The target is a DUF3192 domain-containing protein from Cyanobacteriota. Its site spans helices, strands and loops, where exposed aromatic side chains lie among charged ones, and the binder is a 117-residue nanobody.

Target sequence: MVAGGSVLALAALLISPNINPDQAQEAEAFTCIRQEQPKSLVSRDQVKKLLDTDLQAPKATVQEFLHAPYCVLSPGKTEAGLPAEREAYPLEFDPQTWLVVLYDGDRYVGYDFRFR

Starting nanobody: QVQLQESGGGLVQAGGSLRLSCKASGIISSIPAETWYRQAPGKERELVALILKGGYFFTVDSVKGRFTISRDNVQNTVYLEMNNLKPEDTAVYYCNALGGSGRSNYWGQGTQVTVSS

Predicted complex (target, then binder):
């Protein structure tokens, strides 16, 4: 009698068949993949300082004044199309809006604002 | 694919007023943030004002109470209303819009503001 091999279920079952590709991409784009500092907020002065910070500044330099992010989001893309880390900071003056800071490795490469 | 065109600059006497406009065109679905920067001769470019999609805005301390940023979503135009102008406000003023996927910033060509004493 040949023993039936068990086929291991792959994690591919995690994708719901009811979610179209556009909605799946949007959900991943807004989902924290790692929580960092639950009380993180950024002020107007911190936003002004980020906007005045040169691109390619070290991540440590940026985090010196922004501190730890609220969370890390799914990766975005650099100008070259490579994944970039995204760190999210709710705005103190408009908490429904997040400042999103983009890093390529340990270099600051851009920012975005996401409205909830 | 977004193009910005500034207008409204010119020569004005100290104490006067100007209204700068930044009209956005091209493929515009939603622009999360727009800013005004200025660059005086021999100085680095500096932030002047920011407006967010939700309507929240702020200005830097050097122009607080004198400059106001606003947006007309029907015209896709951001305004910088400058009052009580001083000679130190003399600069080329640039608008910038954050847009597109990724971190694309769109810049206008700049408009000269000259404040004579």
């Amino acid at each position: 009698m040949v023993a039936g091999g068990s086929v291991l279920a792959l994690a591919a079952l995690l994708i719901s068949p009811n979610i179209n590709p556009d909605q799946a991409q949007e959900a991943e784009a807004f989902t924290c993949i790692r929580q960092e500092q639950p009380k993180s907020l950024v002020s107007r002065d911190q936003v002004k300082k980020l906007l005045d910070t040169d691109l390619q500044a070290p991540k440590a330099t940026v985090q010196e004044f922004l501190h730890a992010p609220y969370c890390v989001l799914s990766p975005g893309k650099t100008e070259a199309g490579l994944p970039a880390e995204r760190e999210a900071y709710p705005l103190e003056f408009d908490p429904q809006t997040w400042l999103v800071v983009l890093y390529d490795g340990d270099r600051y490469v851009g920012y975005d604002f996401r409205f909830r | 694919q977004v193009q910005l065109q500034e207008s409204g600059g010119g020569l004005v006497q100290a104490g006067g007023s100007l209204r700068l406009s930044c009209k956005a065109s091209g493929i515009i679905s939603s622009i999360p943030a727009e800013t005004w920067y200025r660059q005086a001769p021999g100085k680095e470019r500096e932030l002047v004002a920011l407006i967010l999609k939700g309507g929240y805005f702020f200005t830097v301390d050097s122009v607080k109470g004198r400059f106001t940023i606003s947006r007309d979503n029907v015209q896709n135009t951001v305004y910088l209303e400058m009052n009580n102008l001083k000679p130190e406000d003399t600069a080329v003023y640039y608008c910038n819009a954050l847009g597109g996927s990724g971190r694309s910033n769109y810049w206008g060509q700049g408009t000269q503001v000259t404040v004579s004493s």

Nothing here has been tested at the bench: the structures and all changes in binding are a model's predictions. Residues are numbered sequentially along each chain, not by an antibody scheme. Each candidate makes replacements in the running best, initially the starting nanobody.

Is serine in place of Gly100 an upgrade? No, a predicted downgrade. This CDR3 glycine has no steady contact with the target, and the serine version cannot be placed with confidence, so the contacts do not explain the loss. The starting nanobody stays.

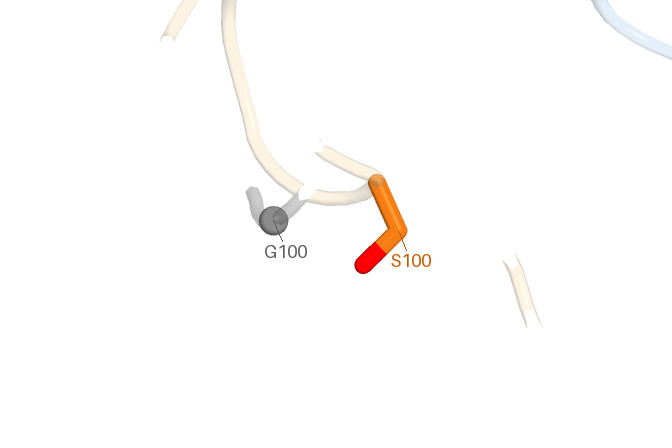
Serine (orange) in place of Gly100 (gray), laid onto the earlier pose, with no target residue (blue in other close-ups) near enough to draw. Each close-up shows one of several predicted models, with close polar atoms joined by dashes; a bond that most other predictions lack is treated as absent in the text.

With glycine in place of Leu50, arginine in place of Gly54 and tryptophan in place of Tyr56, does the nanobody bind more or less avidly? Less avidly, the model suggests. These CDR2 residues respectively rest on the target's Leu51, graze its Phe115 and lie against its Phe93 and Asp94. The candidate has no reliable pose and is dropped, with no single replacement to blame.

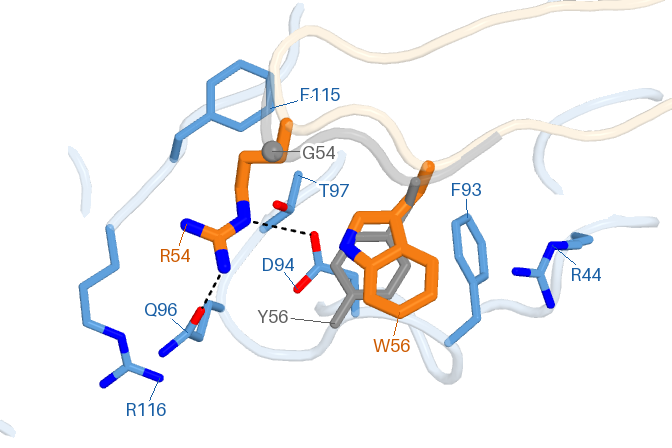
Tryptophan in place of Tyr56 and arginine in place of Gly54, with target Phe93, Asp94 and Phe115.

Is binding increased, decreased or unchanged by isoleucine in place of Pro32, serine in place of Lys53 and aspartate in place of Arg103? Greatly decreased, by prediction. Pro32 in CDR1 meets target Phe113, Lys53 in CDR2 meets target Phe115, and Arg103 in CDR3 lies along target Lys77 and Thr78, hydrogen-bonding to the former's backbone. With all three loops altered, no convincing pose emerges, and the running best stands.

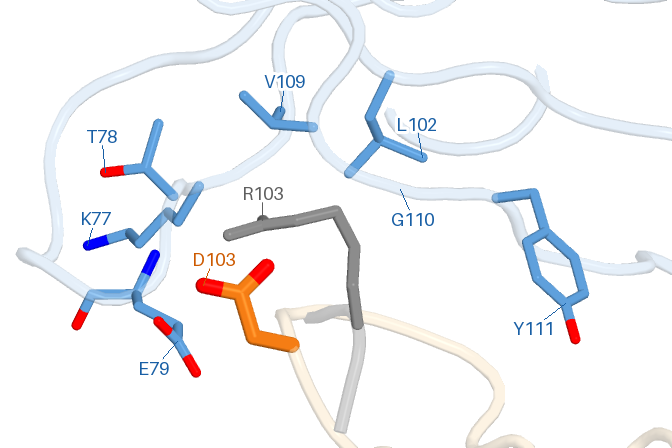
Aspartate in place of Arg103, laid onto the earlier pose, with target Lys77, Thr78 and Glu79.

Do isoleucine in place of Pro32, arginine in place of Leu98 and serine in place of Arg103 make an upgrade? No, a computed downgrade. Besides the contacts of Pro32 and Arg103, this puts at risk the packing of CDR3's Leu98 against target Tyr111 and Asp112. Where the new side chains sit is uncertain, and none is kept.

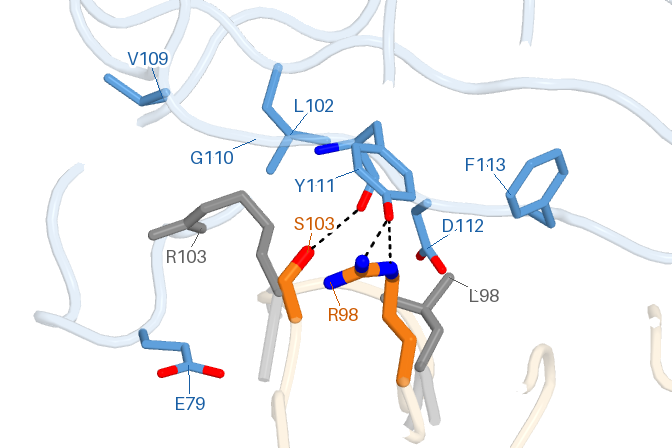
Serine in place of Arg103 and arginine in place of Leu98, with target Glu79, Tyr111 and Asp112.

Given arginine in place of Lys53, serine in place of Gly100 and glycine in place of Ser101, is binding more or less avid? More avid, as modelled. Arg53 lies on target Phe115 as the lysine does, and position 100 still lacks a steady partner. Position 101, previously without one too, gains a backbone hydrogen bond to target Asp112. Glycine's flexibility may let CDR3 turn its backbone toward that acid, though its contribution is not isolated. All three replacements enter the running best.

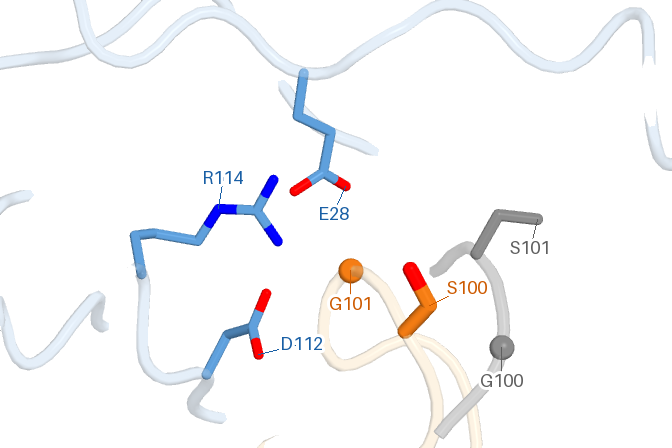
Glycine in place of Ser101 and serine in place of Gly100, the old binder laid onto the new pose, with target Glu28, Asp112 and Arg114.

Does arginine in place of Leu98, alone, leave binding increased, decreased or unchanged? Sharply decreased, the model predicts. Leucine sits against target Tyr111 and Asp112, whereas the arginine candidate finds no dependable pose. A nearby acid is apparently not enough to accommodate a long, positive side chain in this version of the nanobody, so leucine stays.

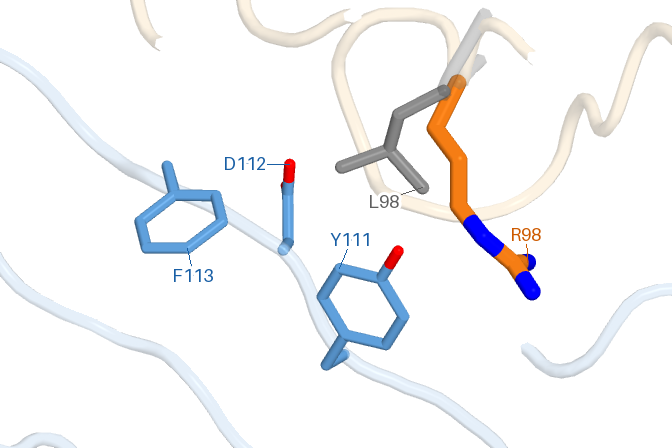
Arginine in place of Leu98, laid onto the earlier pose, with target Tyr111, Asp112 and Phe113.

Is methionine in place of Arg53, with proline in place of Arg103, an upgrade? No, a steep predicted downgrade. Arg53 leans on target Phe115, and Arg103 on target Lys77 and Thr78; the new contacts cannot be trusted. Losing two positive charges could matter, as could proline's constraint on CDR3. Both arginines remain.

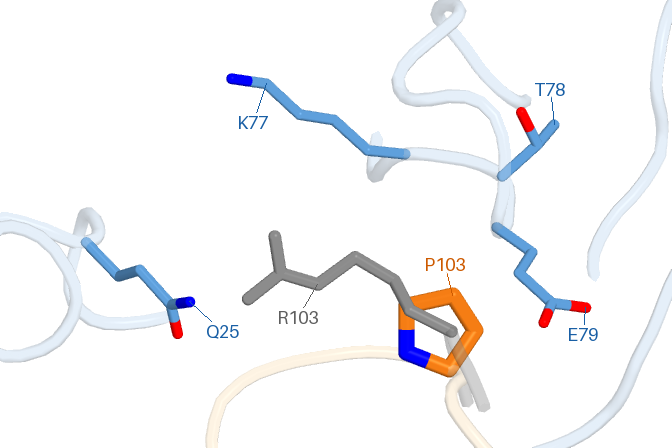
Proline in place of Arg103, laid onto the earlier pose, with target Lys77, Thr78 and Glu79.

With valine in place of Gly54 and glutamine in place of Phe57, does the nanobody bind more or less avidly? Far less avidly, by computation. Gly54 only brushes target Phe115, and Phe57 has no lasting contact, so lost packing explains little. The candidate's pose is unresolved, perhaps because branched valine distorts the glycine-rich CDR2 loop, and it is set aside.

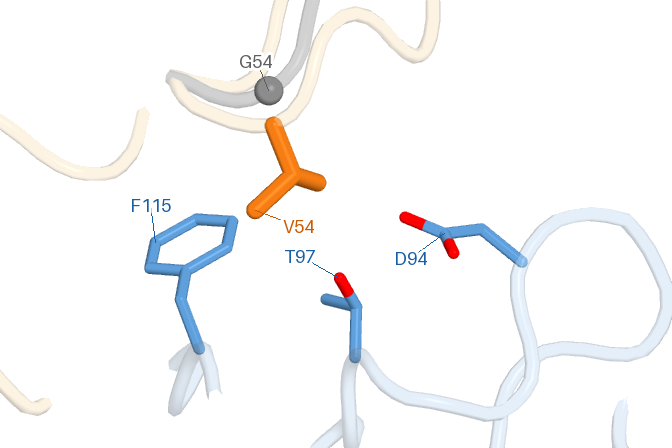
Valine in place of Gly54, laid onto the earlier pose, with target Asp94, Thr97 and Phe115.

Is binding increased, decreased or unchanged with only isoleucine in place of Pro32? Greatly decreased, in the model. In the running best, Pro32 rests on target Phe115. Isoleucine meets target Asp112 instead, while the binder's Ala33 loses target Phe113 and its Leu98 loses target Asp112. Proline's compact ring probably holds CDR1 in a shape that also suits its neighbours, and it is retained.

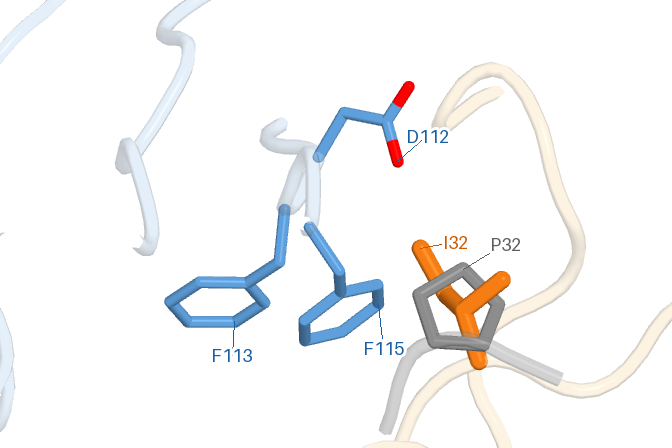
Isoleucine in place of Pro32, with target Asp112, Phe113 and Phe115.

Is valine in place of Tyr56 an upgrade? No, the prediction is a downgrade. Tyrosine touches target Phe93; valine touches both Phe93 and Asp94, and the binder's Val60 picks up target Lys48. These added contacts do not explain the result, a reminder that touching more need not mean fitting better. Valine is not kept.

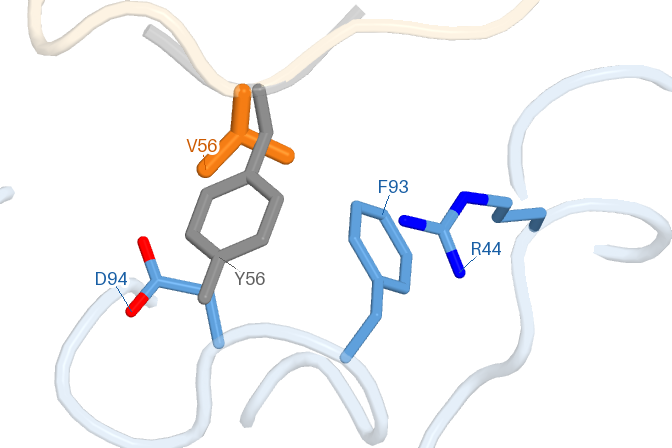
Valine in place of Tyr56, with target Arg44, Phe93 and Asp94.

With glycine in place of Tyr56, is the target bound more or less avidly? Far more avidly, the model indicates. Position 56 trades packing against target Phe93 for a backbone hydrogen bond to target Asp94, and the binder's Leu52 now reaches Phe93. The binder's Pro32 and Leu50 shift onto target Phe113, leaving target Phe115 and Leu51 respectively. Since valine does not help, the likely benefit is having no side chain at all, which frees the backbone to approach the acid. This becomes the running best.

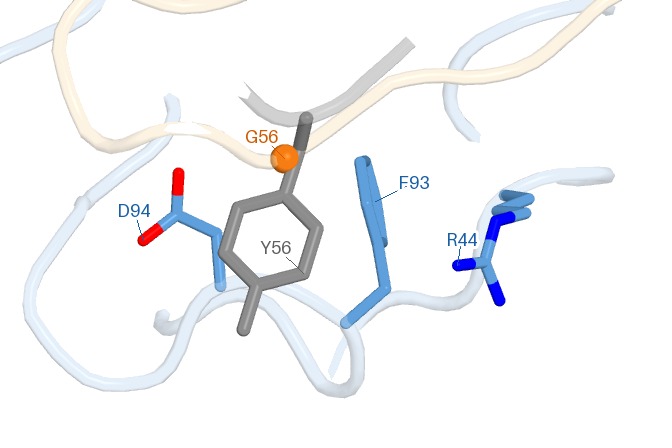
Glycine in place of Tyr56, with target Arg44, Phe93 and Asp94.

Do isoleucine in place of Pro32, threonine in place of Phe57 and arginine in place of Leu98 leave binding increased, decreased or unchanged? Predicted binding is much decreased. Beforehand, Pro32 covers target Phe113, the Phe57 backbone hydrogen-bonds to target Arg44, and Leu98 meets target Tyr111 and Asp112. Afterwards no pose is credible. The replacements at 32 and 98 have each fared badly alone, so either could contribute. Nothing carries forward.

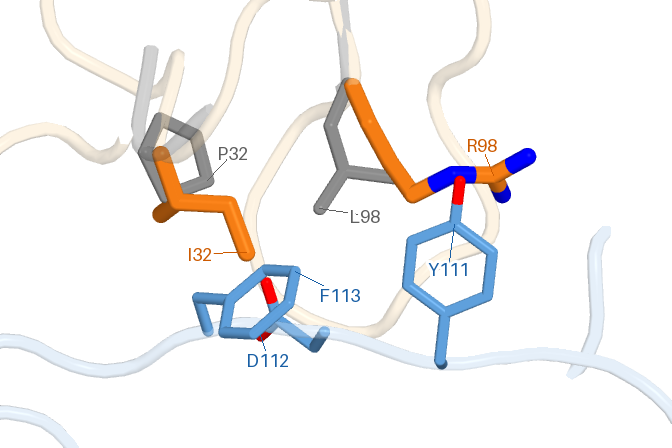
Arginine in place of Leu98 and isoleucine in place of Pro32, laid onto the earlier pose, with target Tyr111, Asp112 and Phe113.

Is arginine in place of Leu98, with leucine in place of Gly101, an upgrade? Yes, a predicted upgrade. Where Leu98 simply packs against target Tyr111 and Asp112, arginine lies along Tyr111 and hydrogen-bonds to its side chain and backbone. Gly101, by now only skimming target Leu102, Asp112 and Arg114, gives way to a leucine that settles on the target's helical Glu26 and Phe30 and bonds to Asp112 through its backbone. The binder's Arg103 also gains a salt bridge to target Asp22.

Both replacements join the running best. Arginine at 98 appears to depend on context: Leu101 may position CDR3 so that its hydrogen bonds can form, but leucine is not tried alone, so the credit cannot be divided.

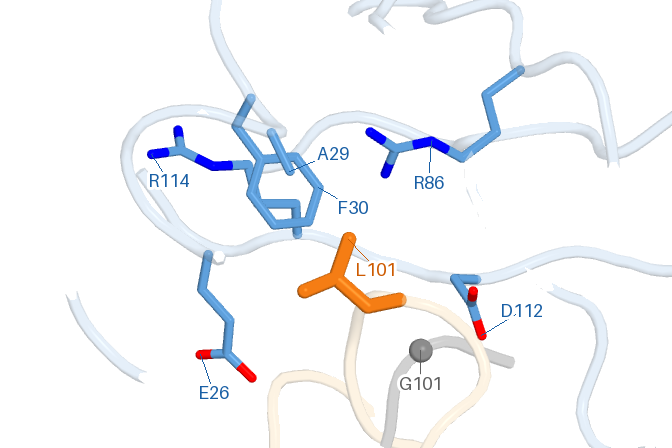
Leucine in place of Gly101, with target Glu26, Phe30 and Asp112.

With glutamate in place of Leu52 and valine in place of Asn105, does the nanobody bind more or less avidly? Much less avidly, as computed. Leu52 nestles among target Phe93, Asp94, Thr97 and Phe113, while Asn105 in CDR3 hydrogen-bonds to target Glu79. The candidate cannot be confidently placed and is discarded. Plausibly both replacements hurt, since glutamate brings negative charge beside an acid and aromatic rings, and valine's side chain cannot hydrogen-bond.

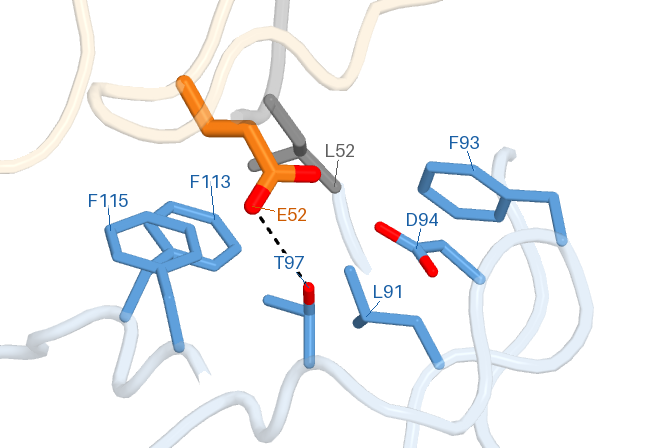
Glutamate in place of Leu52, with target Phe93, Asp94, Thr97 and Phe113.

Is binding increased, decreased or unchanged by valine in place of Leu52? Heavily decreased, according to the model. Valine keeps target Asp94 and Thr97 but loses Phe93 and Phe113, and the salt bridge from binder Arg103 to target Asp22 disappears. Being hydrophobic seems insufficient without the length to reach both rings. Leu52 stays.

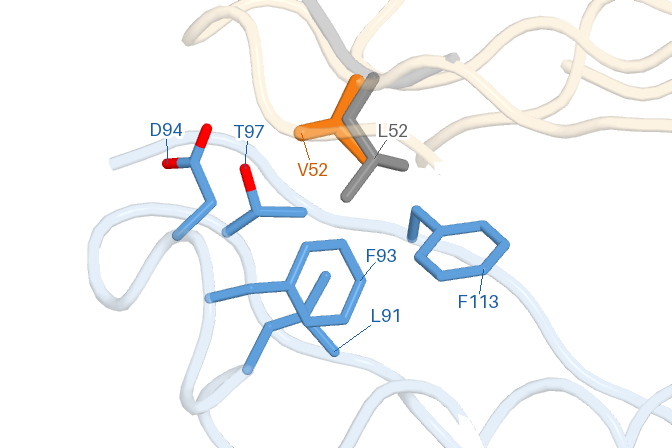
Valine in place of Leu52, with target Phe93, Asp94, Thr97 and Phe113.

Do tryptophan in place of Leu50 and isoleucine in place of Leu101 make an upgrade? No, a large modelled downgrade. Leu50 fits against target Phe113 and Leu101 against target Glu26 and Phe30, but their successors yield no clear pose. Tryptophan may be too bulky, or isoleucine's branch next to the backbone may disturb the bond to target Asp112. Both leucines are retained.

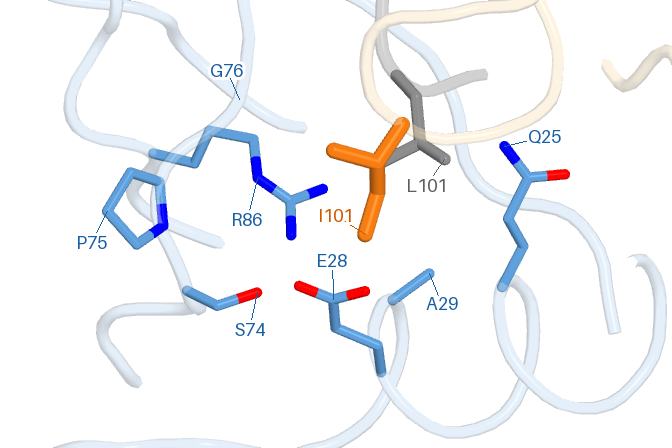
Isoleucine in place of Leu101, with target Gln25, Glu28, Ala29 and Arg86.

With threonine in place of Gly54, is binding more or less avid? Far less avid, by prediction. Glycine bonds to target Asp94 through its backbone; threonine hydrogen-bonds to target Asp94 and Thr97 and touches Phe115. However, the binder's Arg53 loses target Phe115, its Gly56 loses the bond to target Asp94, and its Arg98 loses the bond to the backbone of target Tyr111. Binder Asp61 also comes near the like-charged target Asp45. The local gains seem to unsettle the wider interface, so glycine remains.

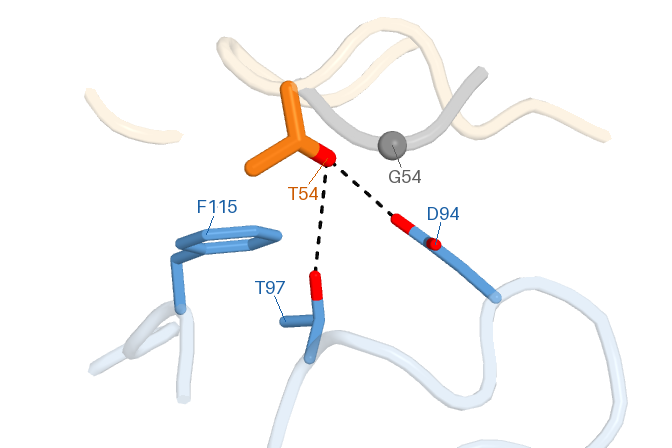
Threonine in place of Gly54, with target Asp94, Thr97 and Phe115.

The best design overall has arginine in place of Lys53, glycine in place of Tyr56, arginine in place of Leu98, serine in place of Gly100 and leucine in place of Ser101. It is predicted to bind far better than the starting nanobody, with a confidently modelled interface.

Its sequence: QVQLQESGGGLVQAGGSLRLSCKASGIISSIPAETWYRQAPGKERELVALILRGGGFFTVDSVKGRFTISRDNVQNTVYLEMNNLKPEDTAVYYCNARGSLGRSNYWGQGTQVTVSS

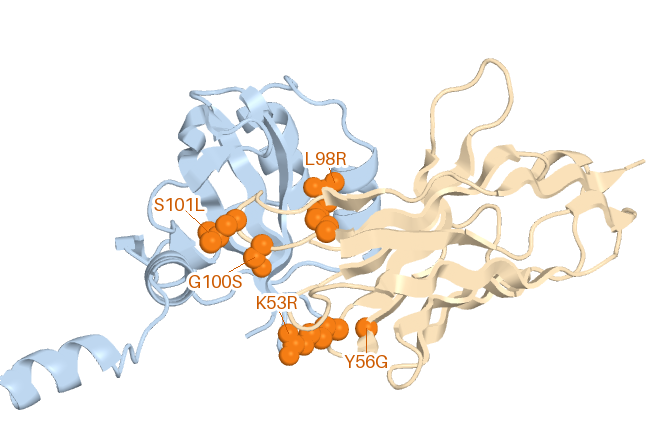
The whole final complex, with the target pale blue, the binder pale orange and the side chains that differ from the start as orange spheres.

The predictions favor a binder that covers the target's aromatic rings with closely fitting nonpolar side chains. Binder Pro32, Ala33, Leu50 and Leu52 gather on target Phe113, and Leu52 and Phe58 meet target Phe93, while Arg53 lays its long side chain on target Phe115 and framework Leu47 covers target Leu51. The evidence is most direct for proline at 32 and leucine at 52. Beside this patch, the predictions favor glycines at binder positions 54 to 56, whose backbones all bond to target Asp94.

In CDR3 they favor arginine at 98 together with leucine at 101, the first bonding to target Tyr111 and the second covering target Glu26 and Phe30. Polar pairs complete the modelled interface: binder Arg103 with target Asp22, binder Asn105 with target Glu79, and framework Asp61 with target Lys48. The things to avoid are side chains at 54 or 56, isoleucine at 32, a shorter or probably an acidic residue at 52, and arginine at 98 without leucine at 101.